Target, a bacterial response regulatory domain-containing protein: MGGNDIDYSRYTVLAVDDERDNLDVIRYAFKRSHPLIFAQSGGEAMSLLEKHQVAAIVSDQRMPAMTGLELLGQARKMRPDAVGVLLTAYGGVPLLAEAINSGVVYRYVQKPFEAADLGSAIRQAVEKHHLVVENRRLVERLARHNEYLKREERAAWNDAARAQESATYAPRKARAEGESTR

Starting binder, a 70-residue minibinder: MKFNIKDYKEFNELIEEAVELIEEPEESGGKDSEELLAELMKYARRYLETGDEEDMEELKKAMKEFKKRR

The site is mostly a helical stretch of the target, from Q124 to E153. It offers a hydrophobic stripe (L131, V132, L138, V139, L142, A143) interspersed with N135 and N146 and bordered by charged residues such as E127, K128, R141, K150 and E153. The binder lays two helices along it, and its N-terminal loop reaches the target's Y106. All structures and outcomes here are computed predictions, with no experimental check behind them.

Each mutant is compared with the template, meaning the best design up to that point. Substitutions are always in the binder.

The first mutant is P25→A, in the loop after helix 1, where the proline has no lasting contact with the target. It comes out behind in the prediction, and the model cannot place the binder with confidence. Since no direct contact is at stake, the proline may matter by restraining the turn between the helices.

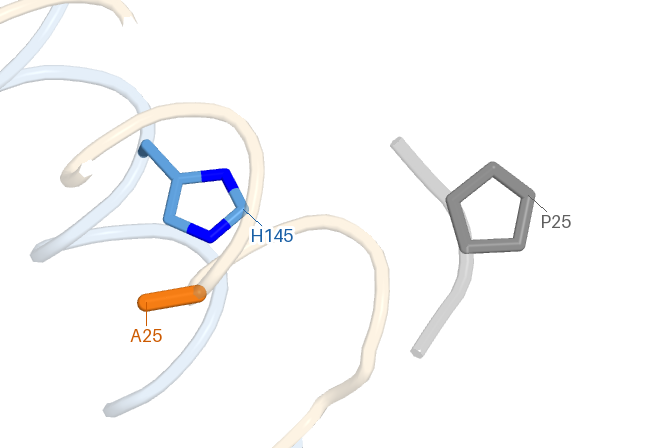
P25→A laid onto the template's pose near the target's H145, with the old side chain gray, the new one orange and target residues blue. Only one of the repeated predictions is pictured each time, with dashes for its possible hydrogen bonds; the discussion ignores those that don't recur across predictions.

R45→Y replaces a helix 2 arginine that only grazes the target's V139 and A143. The calculation is essentially indifferent. The tyrosine packs against V139, as the binder's I15 now does too, but this added hydrophobic contact brings no clear benefit, so R45 stays.

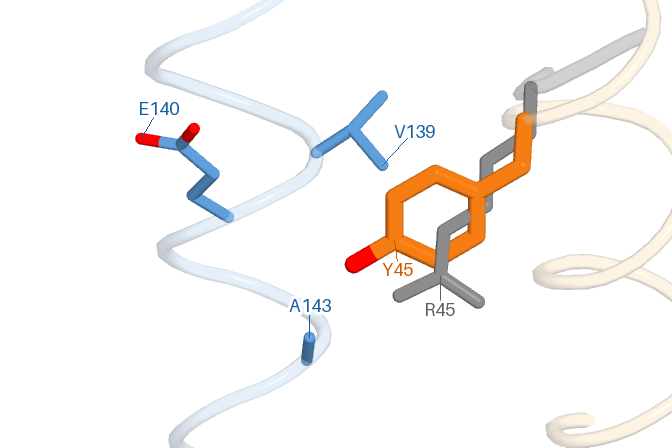
R45→Y with the target's V139, E140 and A143.

In the N-terminal loop, F3→I swaps out a ring that rests on the target's Y106 and K128. This is predicted to diminish binding, and no reliable pose emerges. A branched side chain may be a poor stand-in for a flat ring against a tyrosine and the long stem of a lysine.

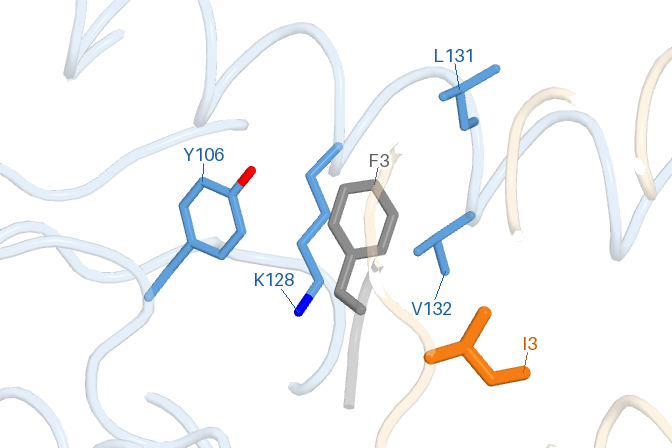
F3→I with the target's Y106, K128, L131 and V132.

F3→E puts an acid at that same contact with Y106 and K128. The calculation disfavors it, again leaving the binder's placement uncertain. A glutamate could in principle pair with the lysine, but in this template that apparently does not make up for the ring.

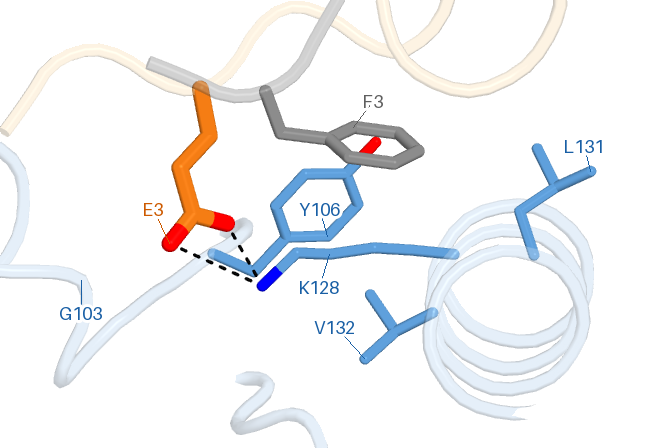
F3→E with the target's G103, Y106, K128, L131 and V132.

F3→M offers those two target residues a flexible hydrophobic chain. It comes out behind, also without a dependable pose. Hydrophobicity alone seems insufficient here, which suggests the starting design leans on the phenylalanine's shape.

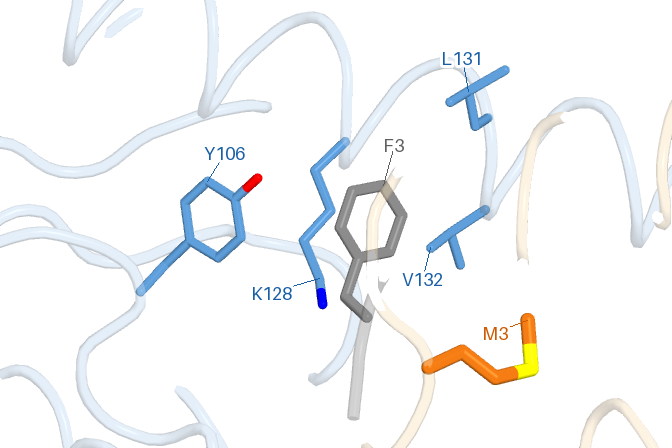
F3→M with the target's Y106, K128, L131 and V132.

At the other end of the site, E34→Q changes a helix 2 glutamate that lies against the target's K150 but also close to its negatively charged E153. The substitution is predicted to boost binding and enters the template. Q34 only brushes E153, and the binder's L37 loses its contact with the target's L142. With no contacts gained, the likely benefit is relief of the repulsion between two acids.

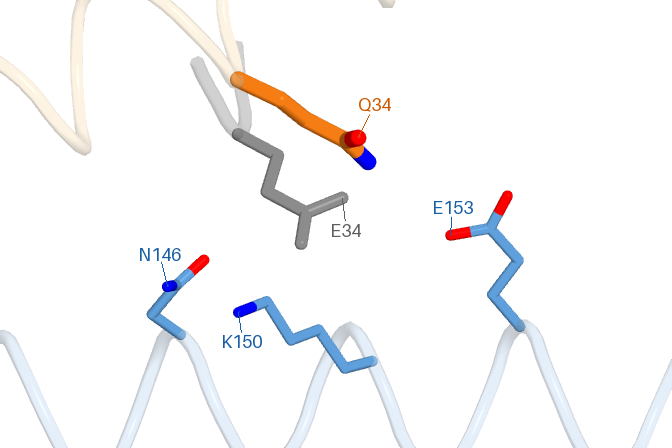
E34→Q with the target's N146, K150 and E153.

One helical turn along, A38→D replaces an alanine that has no consistent target contact. The calculation favors this mutant, and it becomes the template. D38 hydrogen bonds to the target's N146 and forms a salt bridge with K150. Meanwhile the binder's Q34 gains a hydrogen bond to E153, and L37 returns to L142. Placement seems to be the lesson: an acid at 38 can reach the lysine without the close approach to E153 that it has at 34.

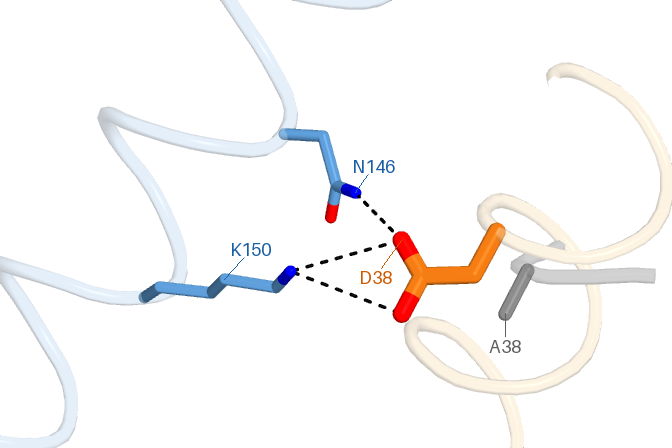
A38→D with the target's N146 and K150.

E16→D shortens a helix 1 glutamate that packs against the target's L138. The prediction puts it behind the template. The aspartate hardly reaches L138, so it gives up packing while keeping a charge near a hydrophobic residue, a combination that may account for the loss.

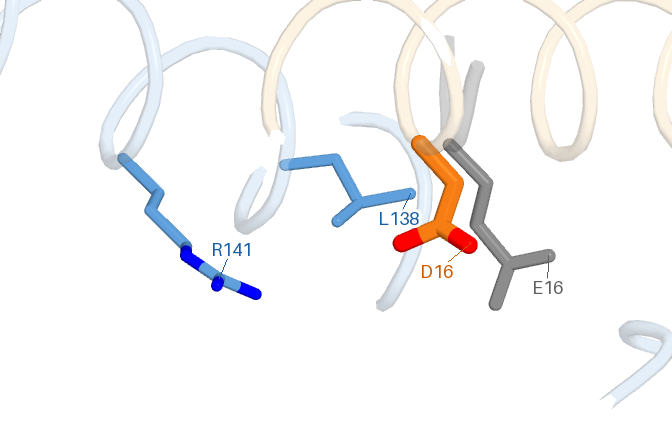
E16→D with the target's L138 and R141.

L48→G removes a helix 2 side chain that sits on the target's N135, R136 and V139. It is predicted to be damaging. Glycine keeps none of those contacts, and farther away the binder's I5 and Y8 lose the target's L131 and V132, respectively, while Q34 shifts its hydrogen bond from E153 to N146. The leucine probably helps seat both helices, and glycine also tends to destabilize a helix.

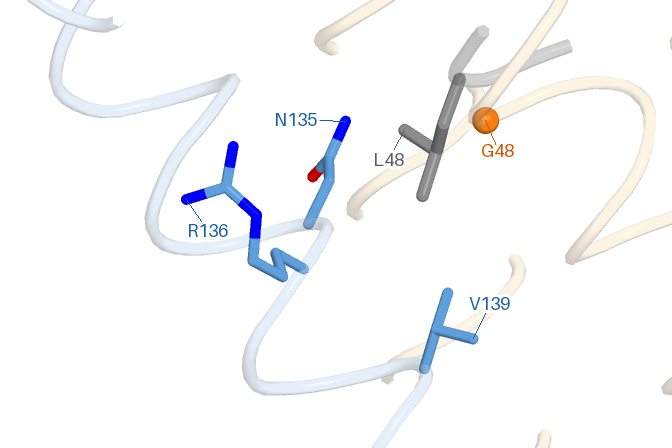
L48→G with the target's N135, R136 and V139.

F3→H tries a smaller, more polar ring where phenylalanine meets the target's Y106 and K128. This mutant is disfavored by the calculation. The binder is still placed, but H3 makes no sustained contact; I5 picks up K128, and Q34 loses its hydrogen bond to E153. Histidine may be too polar to settle on that patch.

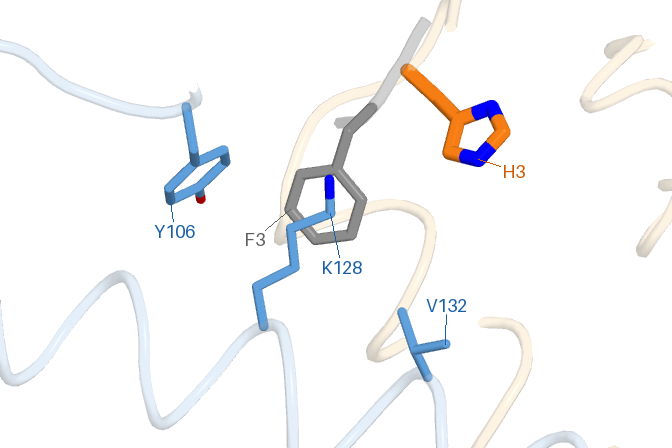
F3→H with the target's Y106, K128 and V132.

M41→L alters a helix 2 residue that packs on the target's L142, A143 and N146. It comes out ahead in the prediction and is carried forward. Leucine touches the same residues, so the contacts do not explain the gain. A less flexible side chain may simply cost less to hold in place.

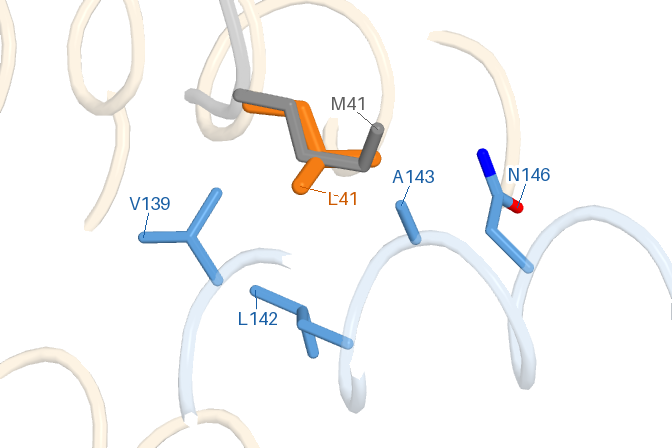
M41→L with the target's V139, L142, A143 and N146.

The next mutant combines K31→H and A44→Y in helix 2, where K31 skims the target's E153 and A44 skims V139. It falls far behind in the prediction, with no trustworthy pose. A tyrosine could be too bulky for the alanine's space, or the lysine's charge near E153 could be missed, but neither substitution is tested alone.

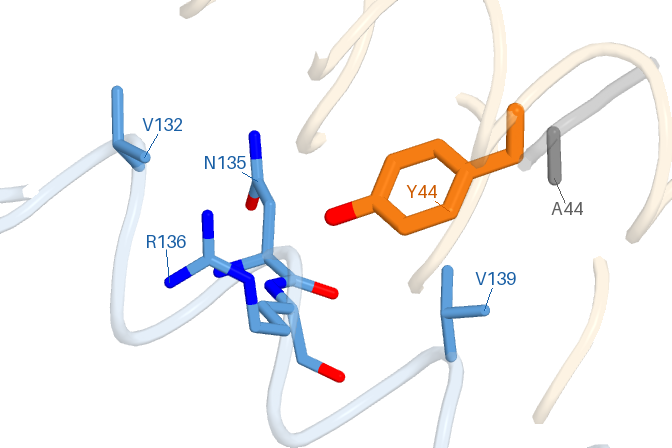
A44→Y with the target's V132, N135, R136 and V139.

F3→E comes up again, now in a template carrying Q34, D38 and L41, with the phenylalanine still on the target's Y106 and K128. This time it is predicted to be tolerated, with no real gain, and the template keeps F3. E3 forms a salt bridge with K128, and the binder's I5 and Y8 both pack against that lysine. Plausibly the improved helix 2 interface now holds the pose well enough for a charge pair to replace the ring. A substitution's effect can depend on its background.

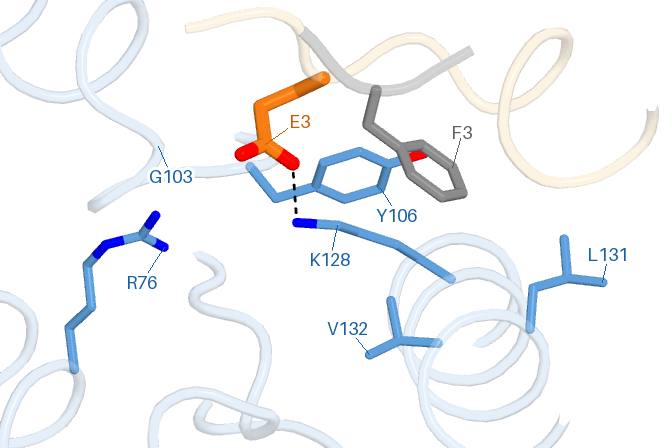
F3→E with the target's R76, G103, Y106, K128, L131 and V132.

E16→N puts a short, neutral amide in place of the glutamate on the target's L138. It is predicted to be advantageous and joins the template. N16 itself only grazes L138, but the binder's N12 gains L131 and I15 gains L142, while L41 loses N146. Aspartate is about the same size and came out behind, albeit in an earlier template, so removing the charge is a likelier explanation than shortening the side chain.

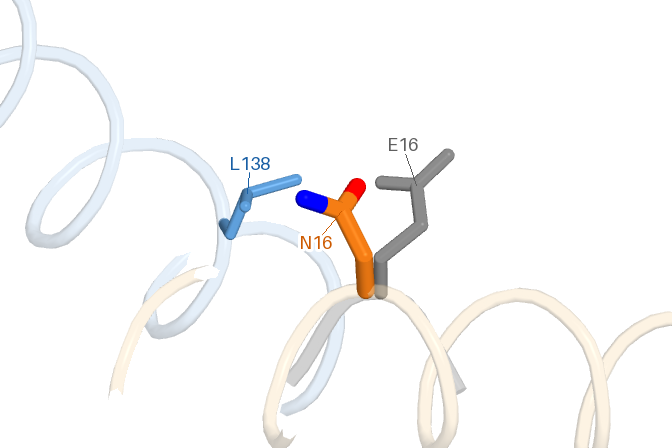
E16→N with the target's L138.

L37→H changes a helix 2 leucine lying against the target's N146. The prediction hardly moves, and L37 is retained. The histidine makes only glancing contact with N146 and L149. The binder's E23 gains H145 and Q34 hydrogen bonds to N146, while I15 and A18 lose L142 and Q34 loses L149. These shifts may roughly cancel.

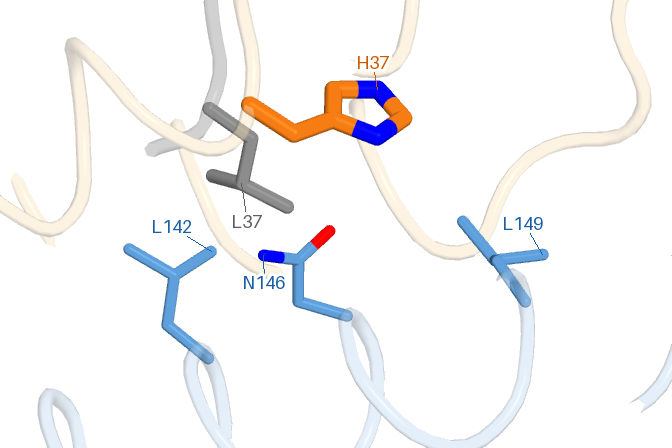
L37→H with the target's L142, N146 and L149.

E23→D shortens the helix 1 acid that forms a salt bridge with the target's R141. It comes out level in the calculation, so E23 remains. Aspartate keeps the bridge, suggesting that either length can reach the flexible arginine.

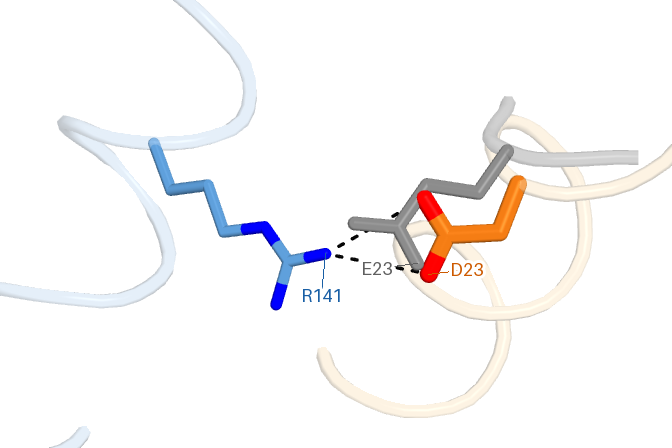
E23→D with the target's R141.

Y8→L and L41→I are made together. Y8 packs on the target's L131 and V132 and has a backbone hydrogen bond with N135, while L41 lies on V139, L142 and A143. The pair is favored by the calculation, and both are kept. L8 preserves the tyrosine's contacts and adds K128, whereas I41 keeps L142 and A143 but lets go of V139. Elsewhere, the binder's I5 reaches Q124, R45 forms a salt bridge with E140, D38 comes near the like-charged E147, and F3 leaves Y106, K128 and V132. The binder appears to reseat itself, though the gain cannot be assigned to either substitution alone.

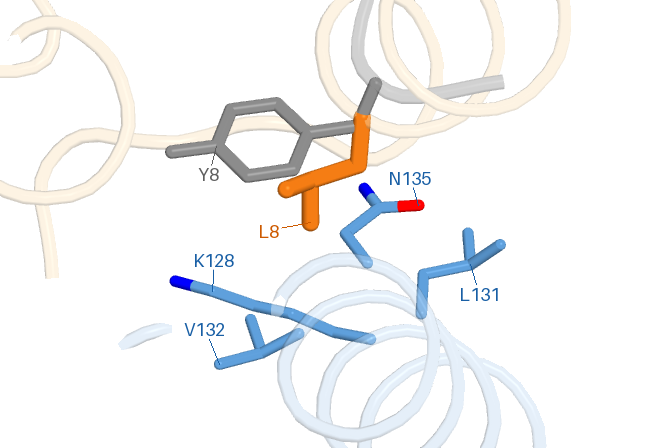
Y8→L with the target's K128, L131, V132 and N135.

That mutant is the best design overall. It differs from the start by Y8→L, E16→N, E34→Q, A38→D and M41→I, comes out far ahead of it in the prediction, and has a confidently modelled interface.

Final binder: MKFNIKDLKEFNELINEAVELIEEPEESGGKDSQELLDELIKYARRYLETGDEEDMEELKKAMKEFKKRR

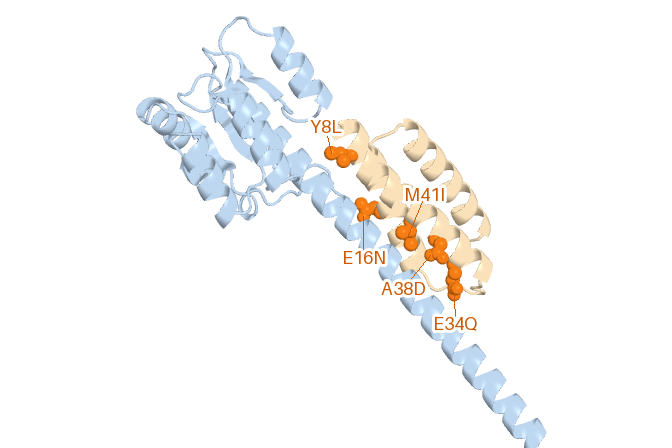
The final complex, with the target pale blue, the binder pale orange and side chains that differ from the start as orange spheres.

What the predictions favor against this target is hydrophobic coverage of its stripe from L131 to A143. The binder supplies this with L8, F11, I15, A18, V19 and I22 on helix 1, and I41, A44 and L48 on helix 2. Aliphatic side chains suit 8 and 41, and 48 seems to need its bulk. The binder's N12 hydrogen bonds to the target's N135 within the stripe.

Around the edges, the predictions favor matched polar groups: an acid at binder position 38 for the target's N146 and K150, a neutral amide at 34 beside E153, and another at 16 beside L138. Either acid serves at 23 for R141, and the binder's K9 and R45 pair with E127 and E140 in the final model. Phenylalanine at 3 appears important early on, but less so once the helices carry the interface. The calculations argue against an acid at 34 or 16, glycine at 48, alanine in place of P25, and the combination of H31 with Y44.